The target is the Lsr2 protein of Rhodococcus, possibly just one domain of it. Its binding site is built from helices and loops, with hydrophobic side chains lying among polar and charged ones.

Target sequence: MAFQIDLDAIAAKREEELGSADTFPFVFKGQTWNCKDPNEITDTEKFELQDIAPSDLDGIIDFYLGDQADEFRAAGGGTTQIDKALTAWQEHTRDNLGPTRSGKYSNRMQRRSKPR

The starting design, a 93-residue minibinder: MSSSERIRAFLEEIRRELREAAEEGDRERARRAMETLYDRFEEFRERGEDVEAFARLLRSNEELLELMLRVAHDFDLWRFYSAALLFVAANSR

At the outset, the binder's helix 5 lays W78, S82, L85 and L86 against the target, while helix 2 forms salt bridges with target D83 and R94. Each variant swaps binder residues in the parent, meaning the best design so far. All structures and effects on binding are a prediction model's plausible guesses, not measurements.

The first swap is L85→F, in helix 5, and in silico the variant's affinity declines relative to the parent. Leucine rests against target I52 and P54, and phenylalanine also reaches target L49, A53 and I60. Other contacts rearrange, with binder W78 losing target Q50 and binder R79 losing target P38. The ring may make room for itself at its neighbors' expense.

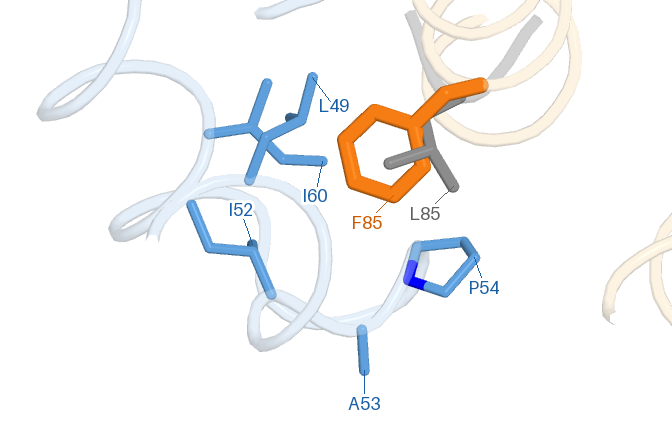
L85→F, with the old side chain in gray, the new one in orange, and target L49, I52, A53, P54 and I60 in blue. Here and below, any dashes link polar atoms that lie close in one sampled model; only those that persist from model to model count as bonds in the text.

In terms of binding, D39→G with L69→V presumably leaves the binder on par with the parent. Glycine gives up a helix 2 salt bridge to target R94, and in helix 4 the shorter valine only grazes target Q50, where leucine sat firmly. Neither contact seems essential, though a new hydrogen bond from binder Y38 to target Q90 may compensate. Ties leave the parent unchanged.

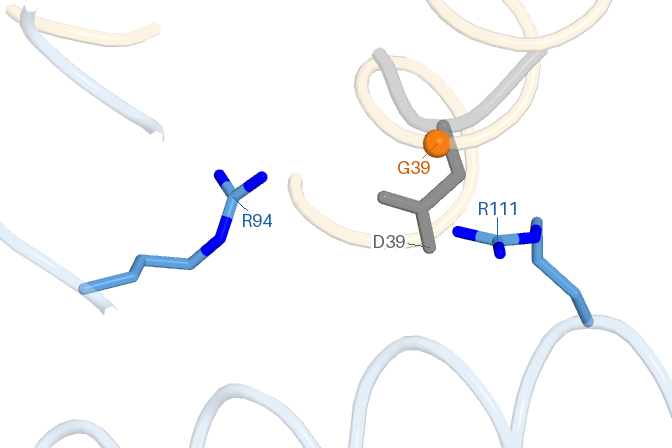
D39→G, shown with target R94 and R111.

If the binder is given E35→K, it is expected to bind about as well as the parent. This helix 2 glutamate has no lasting partner, and lysine merely brushes target T100. The binder shifts and its D39 loses target R94, again suggesting a dispensable salt bridge.

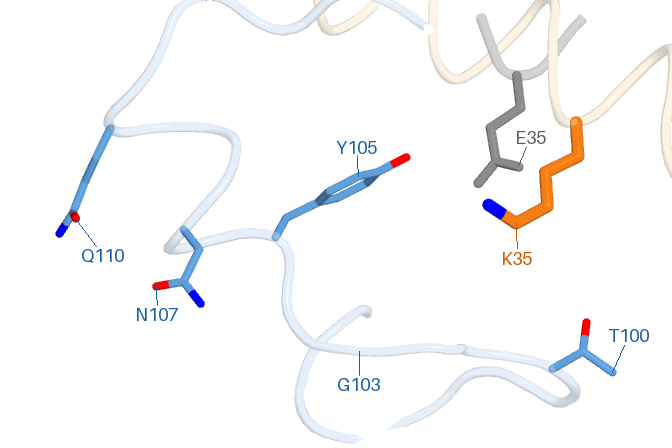
E35→K, shown with target T100, G103, Y105, N107 and Q110.

With L86→Y, the binder is predicted to underperform the parent by a wide margin. The leucine nestles among target Y64, T79, I82, D83 and L86. The variant cannot be placed reliably on the target, so there are no new contacts to read, but tyrosine is plausibly too bulky or too polar for this pocket.

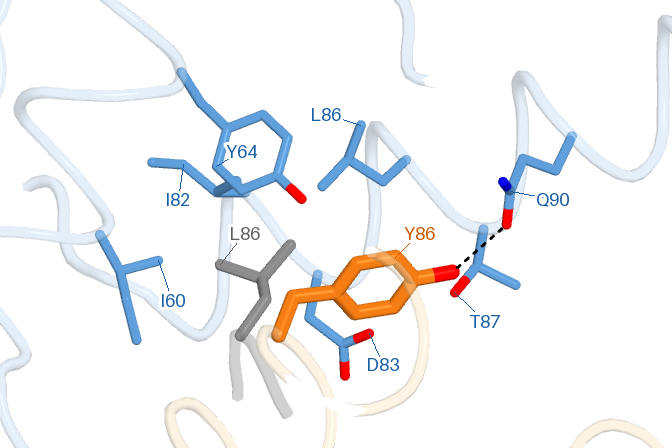
L86→Y, shown with target I60, Y64, I82, D83 and L86.

For Y38→K with L86→Q, computed affinity falls far below the parent's. Binder Y38 normally leans on target Q90 while binder L86 fills its pocket, and with both replaced no convincing complex emerges. Burying a polar amide is a likely cost, although the lysine may share the blame.

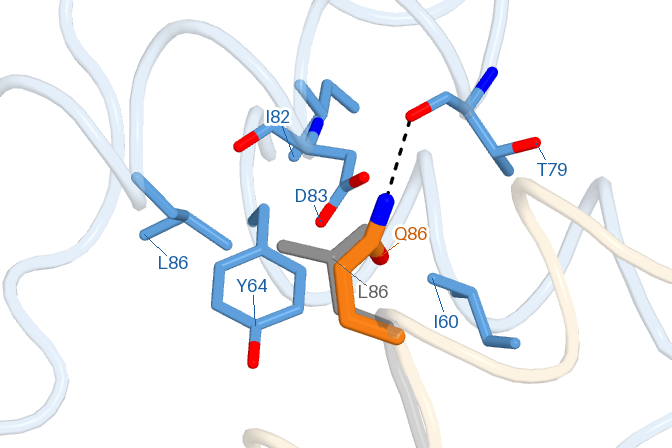
L86→Q, shown with target I60, Y64, T79, I82, D83 and L86.

Pairing E35→D with V88→R presumably makes binding far inferior to the parent's. Binder E35 has no stable contact, V88 lies just within reach of target P54, and the variant has no dependable bound arrangement. A long, charged arginine might disturb the seating of helix 5, but the contacts do not settle the cause.

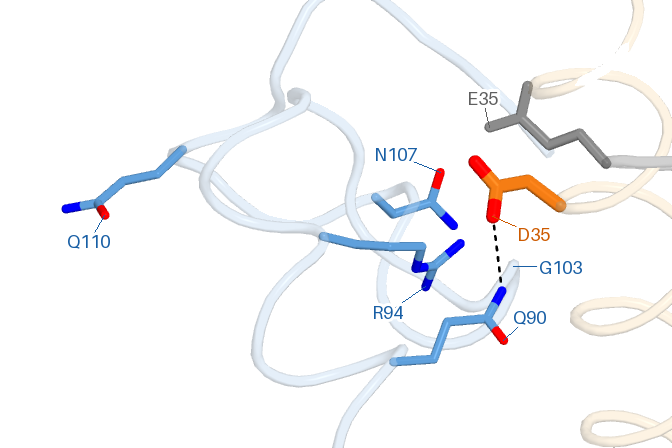
E35→D, shown with target Q90, R94, G103, N107 and Q110.

Given A83→M, the binder is predicted to bind the target better than the parent does. Alanine scarcely reaches target Y64, whereas methionine extends from helix 5 to target P38 and L86. Its flexible, nonpolar chain probably fills space that alanine leaves empty. This apparently outweighs binder Y38 losing target Q90 and binder D39 losing target R94. The variant becomes the parent.

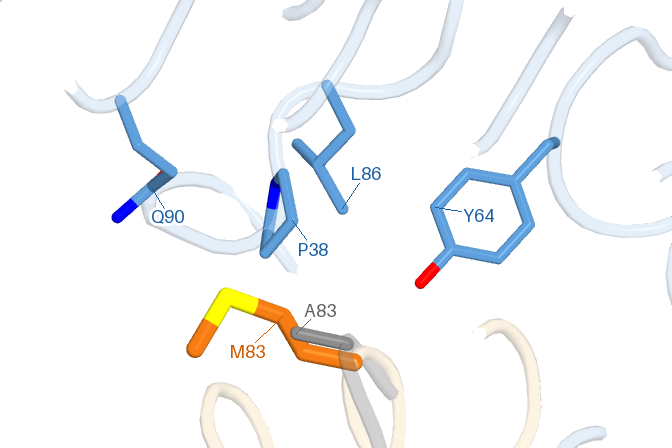
A83→M, shown with target P38, Y64, L86 and Q90.

With E35→A and L85→Y, the modelled binder greatly underperforms its new parent. Alanine gives up only a glancing contact with target R111. Tyrosine keeps leucine's contact with target P54 and adds target A53, but binder W78 and S82 come away from target L49 as binder Y81 meets it. The swaps are not separated here, yet the result echoes L85→F and suggests that rings fit position 85 poorly.

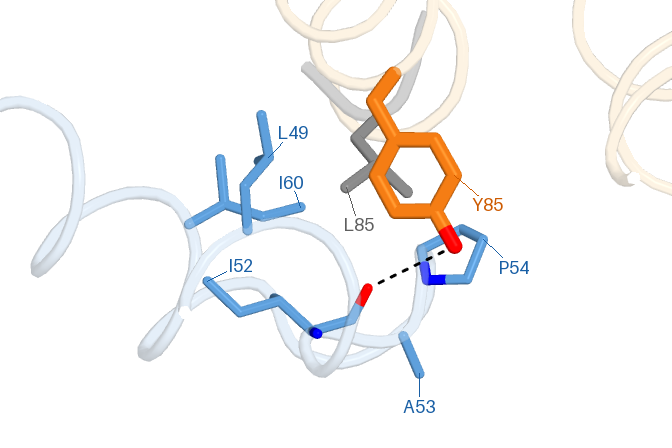
L85→Y, shown with target L49, I52, A53, P54 and I60.

In silico, the E46→Q variant's affinity is on par with the parent's. The helix 2 glutamate sits near the similarly charged target E91, while neutral glutamine has no regular partner. Binder E42 also gains a salt bridge to target R94. Both changes sound helpful, but water may screen these charges enough that they count for little.

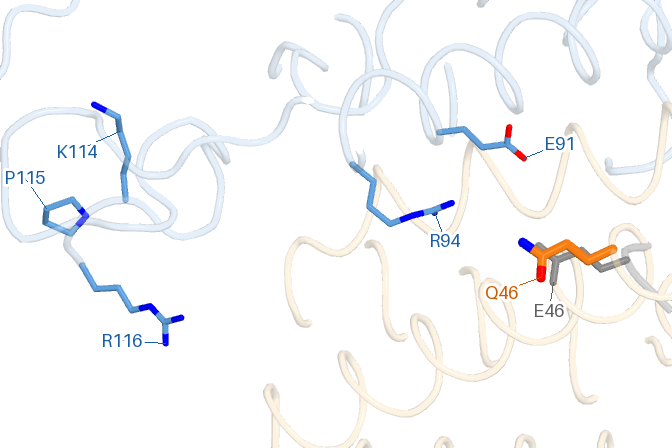
E46→Q, shown with target E91, R94, K114, P115 and R116.

Together, E46→K and R79→N presumably leave binding level with the parent's. Lysine removes the same repulsion without pairing with target E91. In helix 5, asparagine preserves arginine's contact with target P38 and its hydrogen bond to target N39, so position 79 does not appear to need a positive charge.

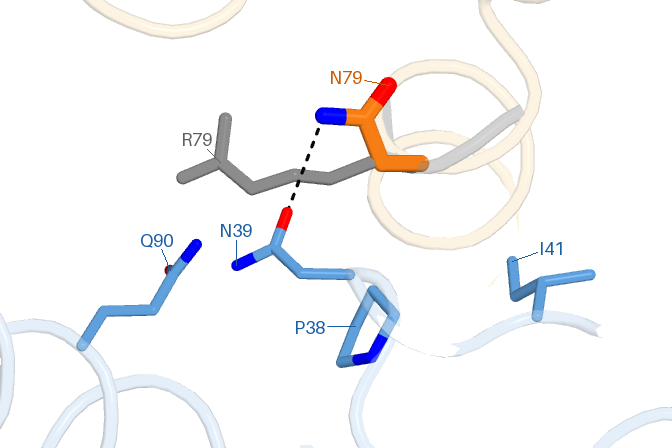
R79→N, shown with target P38, N39, I41 and Q90.

If the binder receives R79→M and N91→Y, it is expected to bind better than the parent. Methionine keeps target P38 and trades the hydrogen bond to target N39 for packing against target L86 and Q90. Tyrosine loses asparagine's hydrogen bond to target D83 and hardly touches it.

The binder also resettles: its H73 hydrogen-bonds to target Q50 and its Y81 meets target L49, while its D76 loses a salt bridge to target K46. Added nonpolar packing is a reasonable explanation, but neither swap can be credited alone. Both join A83→M in the parent.

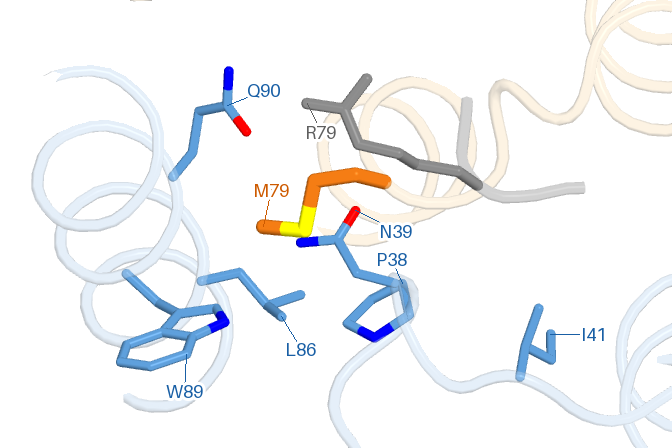
R79→M, shown with target P38, N39, I41, L86, W89 and Q90.

With S82→V, the binder is computed to underperform the parent. Serine lies against target P38 and Y64 and offers its hydroxyl to that tyrosine. Valine also touches target I41, L49 and F63, but only a backbone hydrogen bond links it to target Y64. The binder shifts, and its W78 loses target I41. This spot seems to suit a small hydroxyl better than a branched hydrophobe.

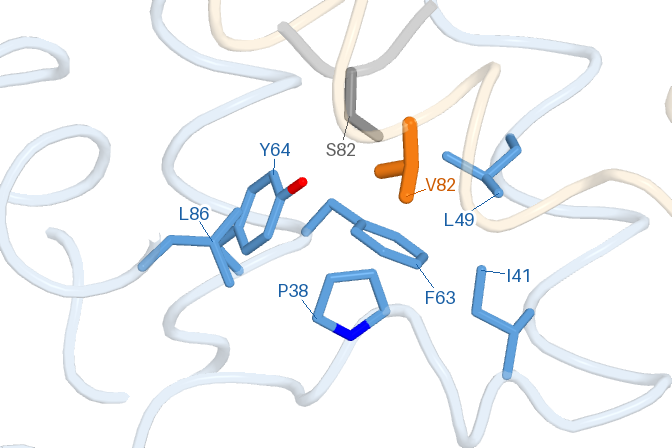
S82→V, shown with target P38, I41, L49, F63, Y64 and L86.

The L86→K variant's predicted affinity drops steeply from the parent's. Lysine forms a salt bridge with target D83 but abandons leucine's contacts with target I60, T79 and I82, and the binder moves. The ion pair apparently cannot repay the lost packing. As with tyrosine and glutamine, a polar group is being offered to a largely hydrophobic pocket.

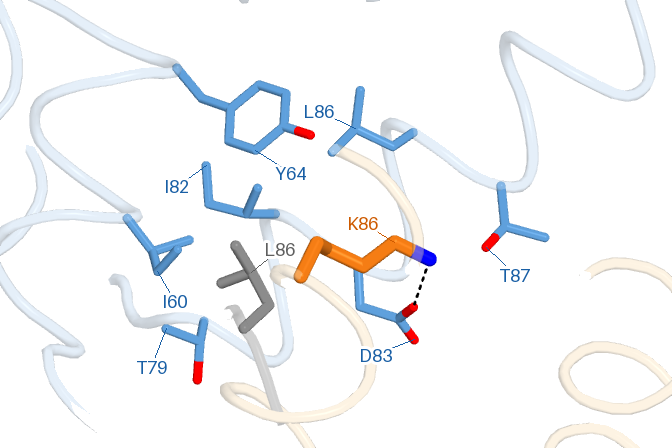
L86→K, shown with target I60, Y64, T79, I82, D83 and L86.

In terms of binding, E42→H with M79→Y presumably makes the binder inferior to the parent. Histidine removes a negative charge near target E91 and only skims target T87. Tyrosine keeps target P38, reaches target N39 and M109 and hydrogen-bonds to target Q90, but lacks methionine's contact with target L86. Binder S82 also stops packing against target P38 and Y64. The rigid ring may displace helix 5, though either swap could be responsible.

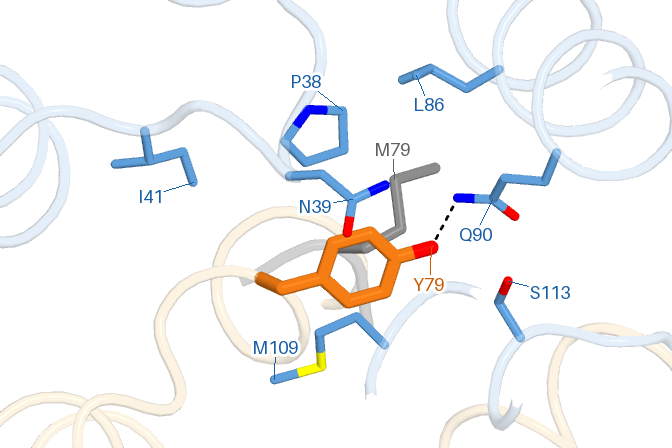
M79→Y, shown with target P38, N39, L86, Q90 and M109.

Given Y81→L, the binder is predicted to bind less well than the parent. Tyrosine rests on target L49, whereas leucine finds no lasting contact. As the binder shifts, it gains some contacts but loses others, including the hydrogen bond from its H73 to target Q50. The ring's reach probably helps hold the parent's orientation.

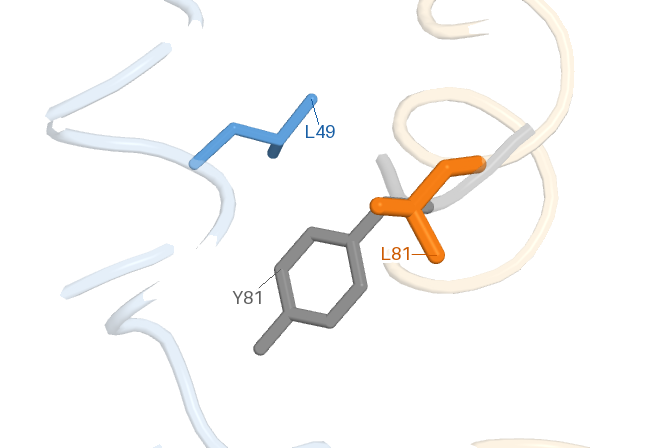
Y81→L, shown with target L49.

With E35→Q and S82→D, the binder is predicted to fall far short of the parent. Glutamine loses only a faint contact with target R94. Aspartate still hydrogen-bonds to target Y64, but its packing moves to target I41 and L49, and binder M79 loses target P38 and Q90. A carboxylate among nonpolar side chains is the likelier culprit, since stripping water from a charge is costly, though this variant does not isolate it.

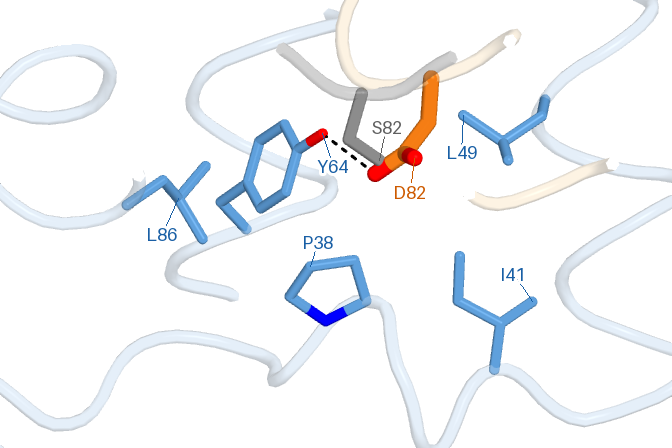
S82→D, shown with target P38, I41, L49, Y64 and L86.

The best design overall carries R79→M, A83→M and N91→Y. It is predicted to bind far better than the starting design, and its interface is modelled with confidence.

Final sequence: MSSSERIRAFLEEIRRELREAAEEGDRERARRAMETLYDRFEEFRERGEDVEAFARLLRSNEELLELMLRVAHDFDLWMFYSMALLFVAAYSR

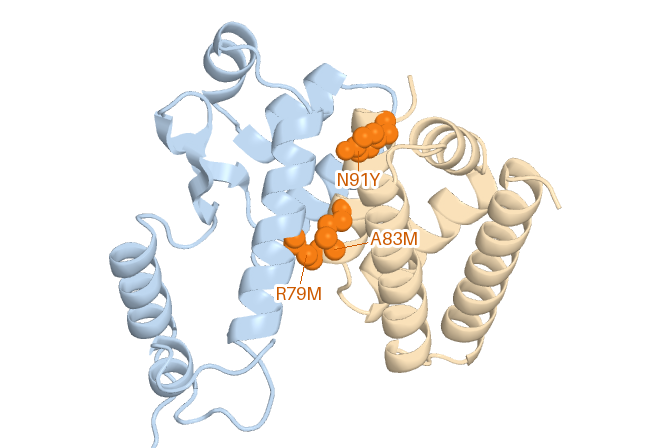
The final complex, with the target in pale blue, the binder in pale orange, and the side chains changed by R79→M, A83→M and N91→Y as orange spheres.

The predictions favor a binder whose helix 5 carries the interface through closely fitting, mostly nonpolar side chains. They favor leucine at 86, in the pocket around target I60, Y64, I82 and L86, and leucine at 85, against target P54. Binder W78 and Y81 cover target L49, and a small serine at 82 hydrogen-bonds to target Y64. Near target P38, L86 and Q90, flexible methionine is favored at binder position 83 and probably at 79, where its benefit is seen only alongside N91→Y.

Adjusting charges at binder positions 35, 39 and 46 offers little predicted gain. The swaps to avoid are polar or charged residues at 86, aromatic rings at 85, valine at 82 and leucine at 81. Paired swaps also cast suspicion on aspartate at 82, tyrosine at 79 and arginine at 88. In these models, a side chain that touches more of the target helps only when its shape and polarity suit the spot.